Designing a minibinder against a HEAT repeat protein

The target is a PBS lyase HEAT domain repeat protein from Gemmatimonadaceae, possibly just one domain of it.

Target sequence: MASLYDLAARLKAYVAGEATRDELREWAAPVLAADPLDVAESDAAPWEEAPDEERLFWRLLYLVETSDAPDDTLRALGARVLACLARTVSPAITLELLPLIADQPRLCGVLARYREGVVSRTGLLGVLANAGYPDHVKLWLQMAGLAALARLCERLDAGAWDEVAEMLQRAP

Starting binder, 63 residues: MRREERKAYDAMKRKYDELKRQGYSEAEISSILQDKFIGSPEYGDVDLFMVNRFLFLIRQARR

The site combines a helical surface around the target's Trp47, Tyr62, Leu63 and Thr66 with charged residues, including Asp43, Glu48, Arg59 and Asp68. The binder meets it mainly through helix 3. All structures and binding changes here are computed, and none is confirmed by measurement. Each round makes swaps in the incumbent, the best binder so far.

Round 1. Q: Is the Ile38Tyr + Gly39Asn + Phe49Glu variant predicted to bind worse than the incumbent? A: Yes, worse. It cannot be placed reliably on the target. Binder Phe49 packs against the target's Trp47, Arg59 and Tyr62, and a carboxylate probably suits those rings poorly, though the loop swaps may contribute.

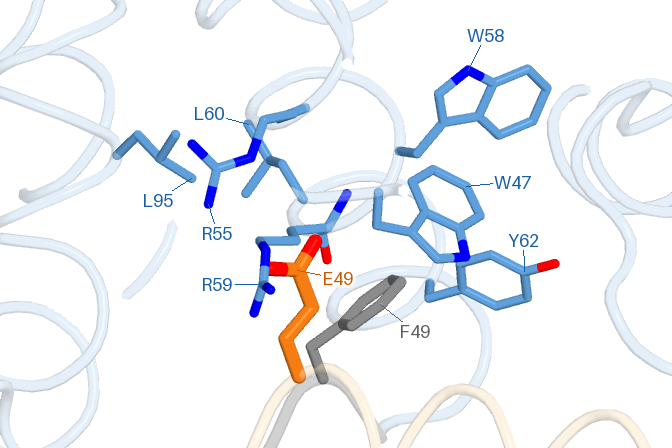
Phe49Glu beside target Trp47, Arg59 and Tyr62, with the old side chain gray, the new one orange and target residues blue. These views use one predicted model apiece and draw its polar contacts as dashes; the text follows the consensus of the predictions, so the two can differ.

Round 2. Q: Does Lys36Glu + Gly39Trp + Asn52Leu make a weaker predicted binder? A: No, a far stronger one, which becomes the incumbent. Where glycine only grazes the target, binder Trp39 hydrogen-bonds to target Asp103 and packs against Arg106, Val110, Val127, Leu128 and Ala131. Binder Leu52 gives up a hydrogen bond to target Thr66 but packs along Tyr62, Leu63, Thr66 and Ser67. Position 36 makes no steady contact either way. The binder shifts, its Asp45 pairing with target Lys138 as its Asp47 leaves target Arg59. Added nonpolar burial plausibly explains the gain.

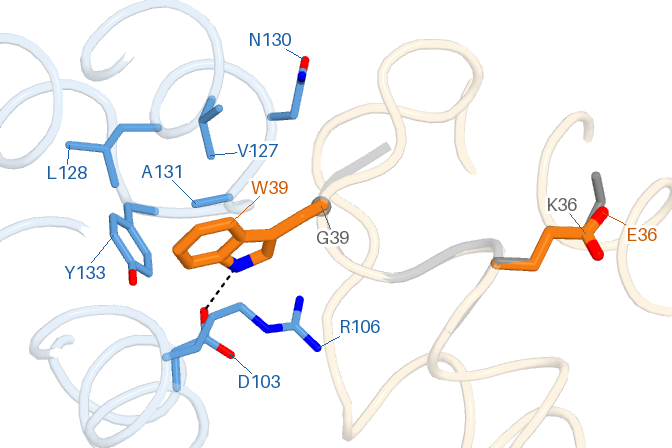
Gly39Trp + Lys36Glu, with target Asp103, Arg106, Val127, Leu128 and Ala131.

Round 3. Q: I need a binder at least as good as the incumbent. Is Glu5Leu + Ser40Ala + Leu55Met predicted to clear that bar? A: No, it falls far short. No dependable binding arrangement emerges. Binder Glu5 sits near the like-charged target Glu48, and the other replaced residues only brush the target, so the contacts do not explain this loss.

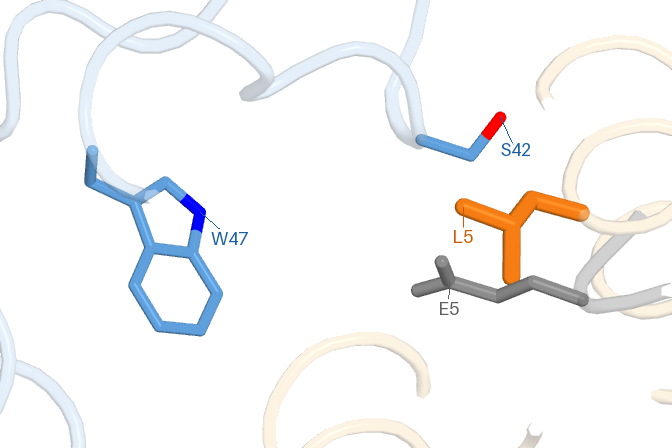
Glu5Leu, with target Ser42 and Trp47.

Round 4. Q: Is Ile38Leu + Trp39Ser + Leu48Thr worse at binding in the model? A: Yes, much worse. Binder Ser39 touches target Asn130 instead of covering the tryptophan's patch, binder Thr48 loses leucine's contact with target Ala102, and binder Leu38 has no steady partner. The binder shifts, and the smaller polar side chains probably leave nonpolar surface uncovered.

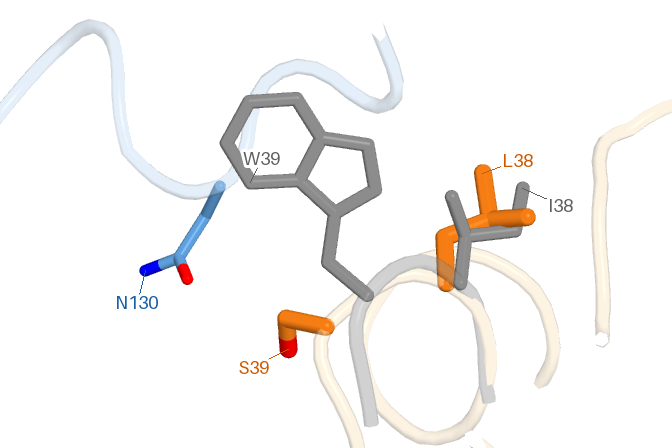
Trp39Ser + Ile38Leu, with target Asn130.

Round 5. Q: Does Glu5Lys + Gln60Arg weaken predicted binding? A: No, it strengthens it, and both swaps join the incumbent. Binder Lys5 turns a like-charge encounter with target Glu48 into a salt bridge. Binder Arg60 skims target Leu37 and Asp38, which glutamine does not steadily reach. Binder Tyr9 and Phe49 also gain packing on target Ser42 and Trp47, respectively. Positive charge seems to suit this acidic region, though neither swap is tested alone.

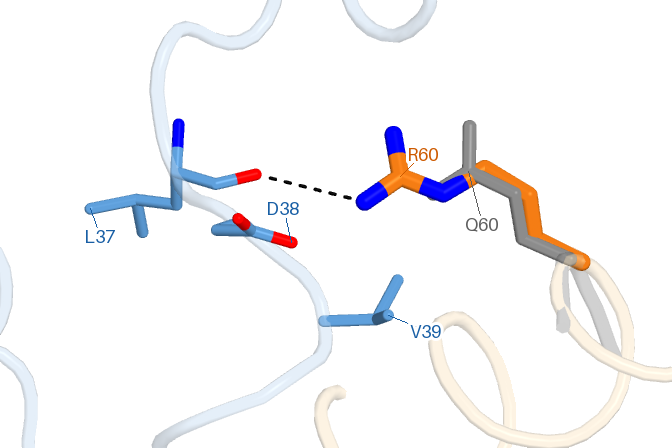
Gln60Arg, with target Leu37, Asp38 and Val39.

Round 6. Q: Is Asp47Arg + Leu52Tyr + Arg53Glu expected to at least match the incumbent? A: No, it falls well short. Its placement is uncertain. Binder Arg53 hydrogen-bonds to the backbone of target Glu41 and Ser42 and packs on Trp47 and Tyr62, and glutamate may be repelled by that acidic loop. Tyrosine may also crowd the space binder Leu52 fills.

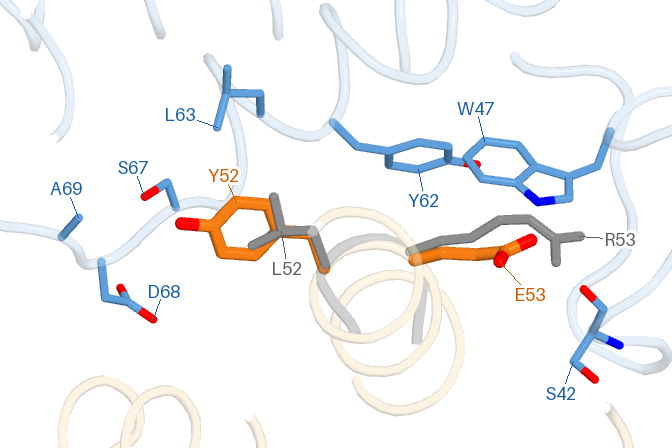
Arg53Glu + Leu52Tyr, with target Ser42, Trp47, Tyr62 and Leu63.

Round 7. Q: Is Leu48Met + Arg53Ile + Leu57Asp a worse predicted binder? A: Yes, by a wide margin. The model finds no convincing fit. Isoleucine lacks the reach and charge of binder Arg53, and aspartate puts a charge where binder Leu57 rests on target Val39. Either could be responsible.

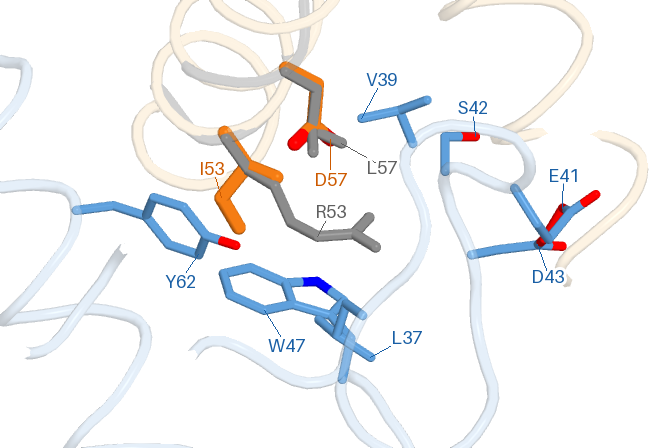
Arg53Ile + Leu57Asp, with target Val39, Glu41, Ser42, Trp47 and Tyr62.

Round 8. Q: Does Trp39Gln + Asp45Asn make modelled binding weaker? A: Yes, far weaker. Of the tryptophan's partners, binder Gln39 keeps only target Arg106, and neutral binder Asn45 loses the salt bridge to target Lys138. Binder Lys5 also parts from target Glu48. An amide apparently cannot replace the broad ring, the charge, or both.

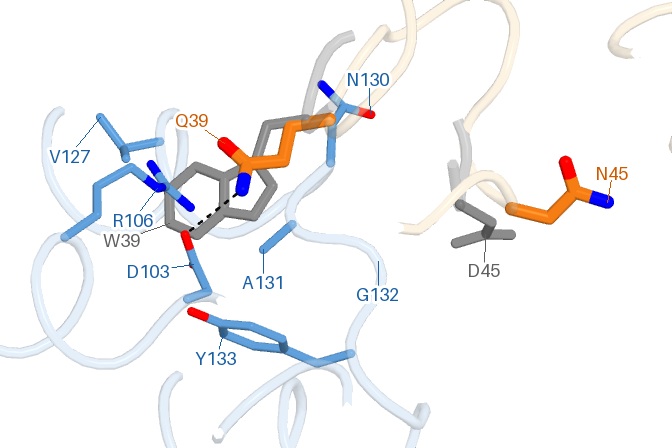
Trp39Gln + Asp45Asn, with target Asp103, Arg106, Val127 and Ala131.

Round 9. Q: Does Tyr9His + Leu55Thr meet the incumbent's predicted standard? A: No, it is far below it. No reliable complex forms. Binder Tyr9 rests on target Ser42 and binder Leu55 only grazes target Thr66, so contacts explain little. Threonine, a poorer helix former, may unsettle helix 3.

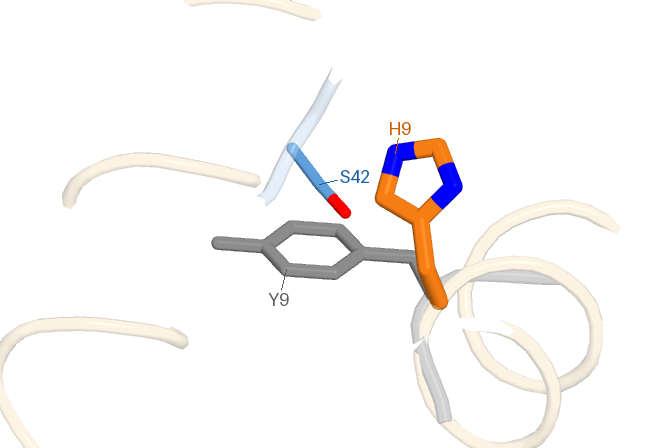
Tyr9His, with target Ser42.

Round 10. Q: Is Leu55Thr + Arg59His computed to bind worse? A: Yes, much worse. The binding position is again unresolved. Short, mostly neutral histidine is unlikely to keep binder Arg59's salt bridge to target Asp68, but Leu55Thr, shared with round 9, is also suspect.

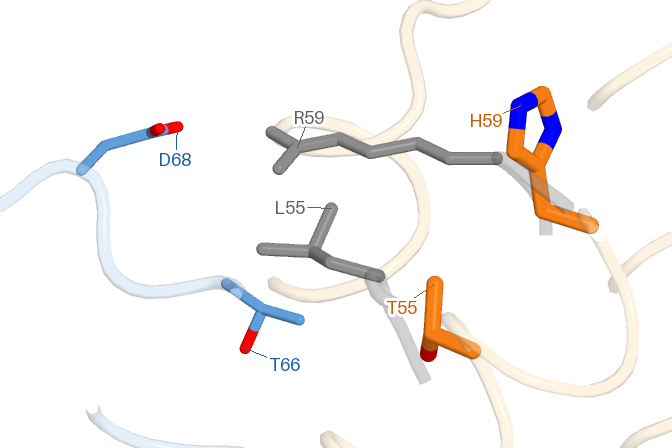
Arg59His + Leu55Thr, with target Thr66 and Asp68.

Round 11. Q: Does Ile38Leu + Leu57Ala weaken expected binding? A: Yes, greatly. Binder residue 38 loses its backbone hydrogen bond to target Arg106, and binder Ala57 touches target Leu37 instead of Val39. The links from binder Trp39 to target Asp103 and from binder Lys5 to target Glu48 also break. Small shape changes seem to disturb neighbouring contacts.

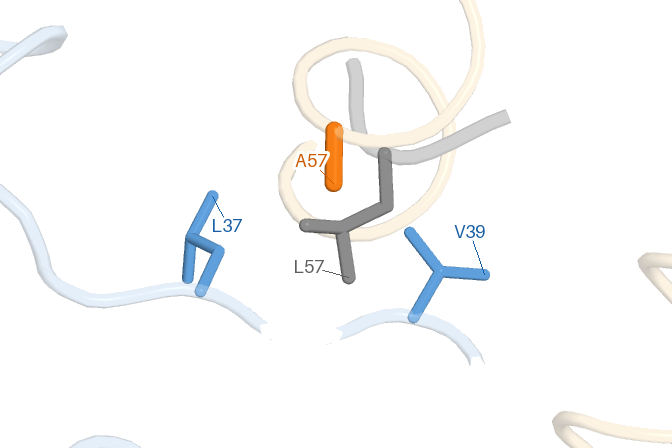
Leu57Ala, with target Leu37 and Val39.

Round 12. Q: Is Tyr9Gln + Leu52Ile predicted to hold the incumbent's level? A: No, it falls far short. Binder Ile52 keeps all of leucine's partners, but binder Gln9 loses target Ser42, and binder Trp39 loses its hydrogen bond to target Asp103 and its packing on Leu128. The missing ring or isoleucine's different branching may alter how the binder sits.

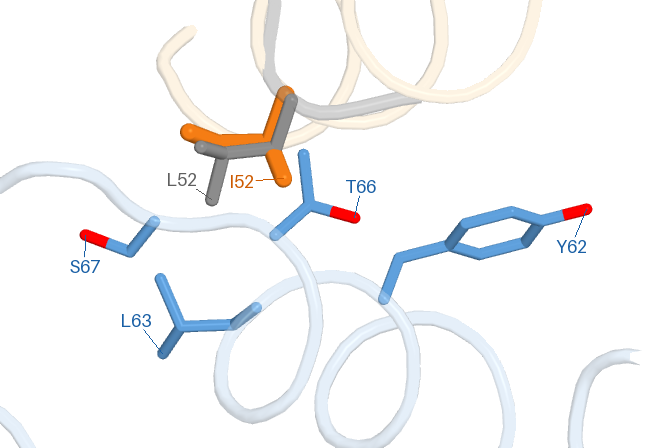
Leu52Ile, with target Tyr62, Leu63, Thr66 and Ser67.

Round 13. Q: Is Arg2Lys + Arg53Lys worse in predicted binding? A: No, it is about equivalent, and the incumbent stays. Binder Lys53 drops the hydrogen bonds to the target backbone but still packs on target Trp47 and Tyr62. Binder position 2 loses only a glancing touch on target Asp43. Length and positive charge at 53 seem to matter more than those hydrogen bonds.

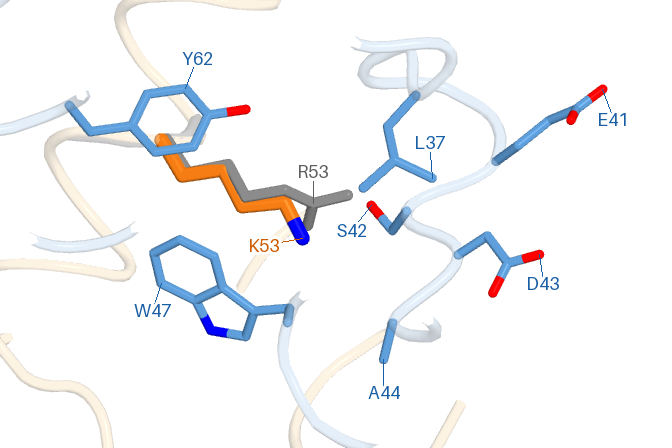
Arg53Lys, with target Glu41, Ser42, Trp47 and Tyr62.

Round 14. Q: Does Arg6Leu + Ser40Pro + Phe49Ala make a weaker predicted binder? A: Yes, far weaker. It has no trustworthy placement. Binder Phe49 fills space among the target's Trp47, Arg59, Leu63, Leu98 and Ala102, which alanine would probably leave hollow. The other positions contribute little contact, though proline could distort the loop carrying binder Trp39.

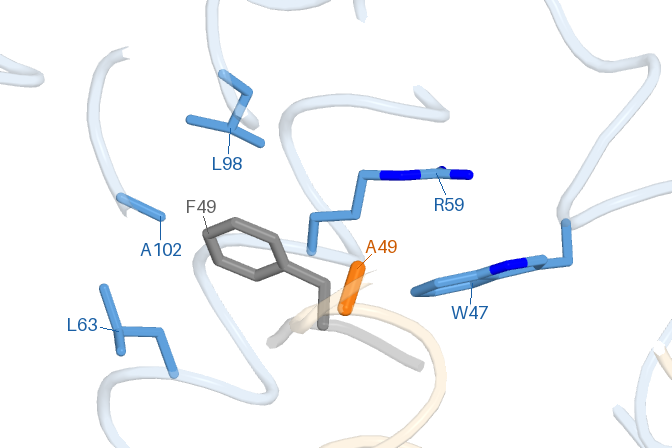
Phe49Ala, with target Trp47, Arg59, Leu63, Leu98 and Ala102.

Round 15. Q: Does Glu26Arg + Leu52Asp + Arg53Tyr reach the incumbent's modelled strength? A: No, it misses by far. How it would sit is unclear. Aspartate at binder position 52 would bury a charge against target Tyr62 and Leu63, and tyrosine removes the positive charge at binder position 53. Both are likelier causes than binder position 26, which only brushes target Asp68.

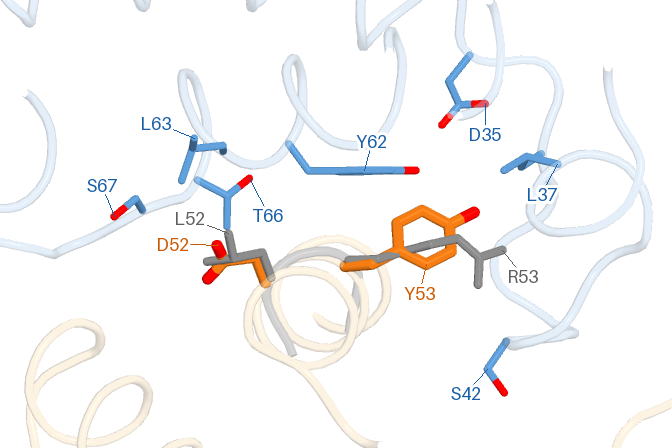
Arg53Tyr + Leu52Asp, with target Ser42, Tyr62, Leu63 and Thr66.

Round 16. Q: Is Lys5Tyr + Arg6Tyr + Pro41Ser predicted to bind worse? A: Yes, much worse. Binder Tyr5 forfeits the salt bridge to target Glu48. Binder Tyr6 gains packing on target Ser42 and Asp43, but binder Tyr9 loses Ser42 and binder Trp39 loses its bond to target Asp103. Binder position 41 grazes target Asn130 either way. The new packing apparently cannot repay these losses.

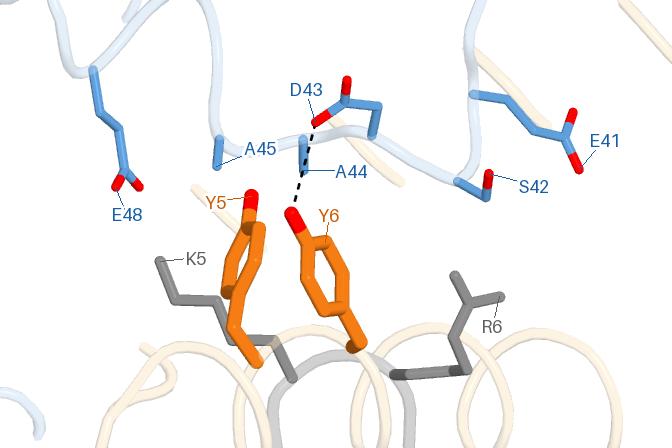
Arg6Tyr + Lys5Tyr, with target Ser42, Asp43, Ala45 and Glu48.

Round 17. Q: Does Arg2Lys + Phe56Val weaken computed binding? A: Yes, sharply. No credible bound arrangement appears. Since Arg2Lys is tolerated in round 13, Phe56Val is the likely cause: valine is probably too small to cover target Leu32, Tyr62 and Glu65 as the ring does.

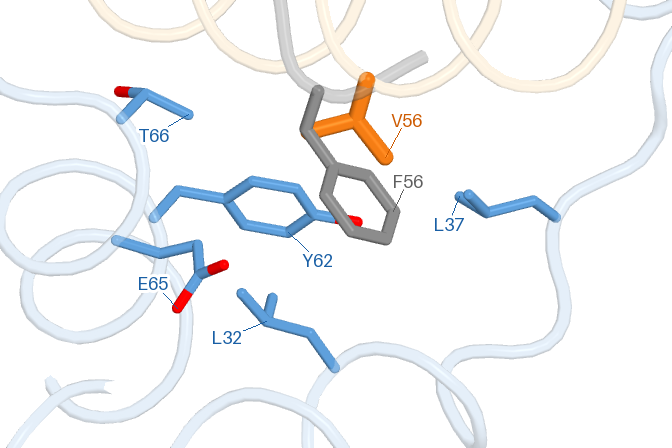
Phe56Val, with target Leu32, Tyr62 and Glu65.

The best design comes from round 5 and carries Glu5Lys + Lys36Glu + Gly39Trp + Asn52Leu + Gln60Arg. It is predicted to bind far better than the start, with a confidently modelled interface.

Final sequence: MRREKRKAYDAMKRKYDELKRQGYSEAEISSILQDEFIWSPEYGDVDLFMVLRFLFLIRRARR

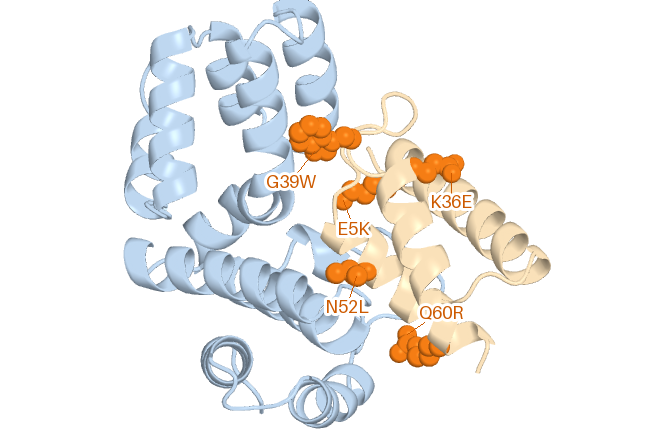
The final complex, target pale blue and binder pale orange, with side chains changed from the start as orange spheres.

The predictions favor a nonpolar face on binder helix 3, with phenylalanines at 49 and 56 and leucine at 52 around target Tyr62 and Leu63, flanked by leucines at 48 and 57. They also favor tryptophan at binder position 39, spanning target Asp103, Val110 and Leu128. Around these anchors, the binder appears to want complementary charges: Lys5 for target Glu48, Asp45 for target Lys138, Arg59 for target Asp68, and arginine or lysine at 53, lying across target Trp47 and Tyr62.

Because swaps come in groups, these preferences are inferences. The predictions argue against shrinking the aromatic anchors, putting acids into the nonpolar face, or removing those charges. Even the binder's lightly engaged Tyr9, Ile38 and Leu55 are best kept, since every variant that changes them is predicted to bind worse.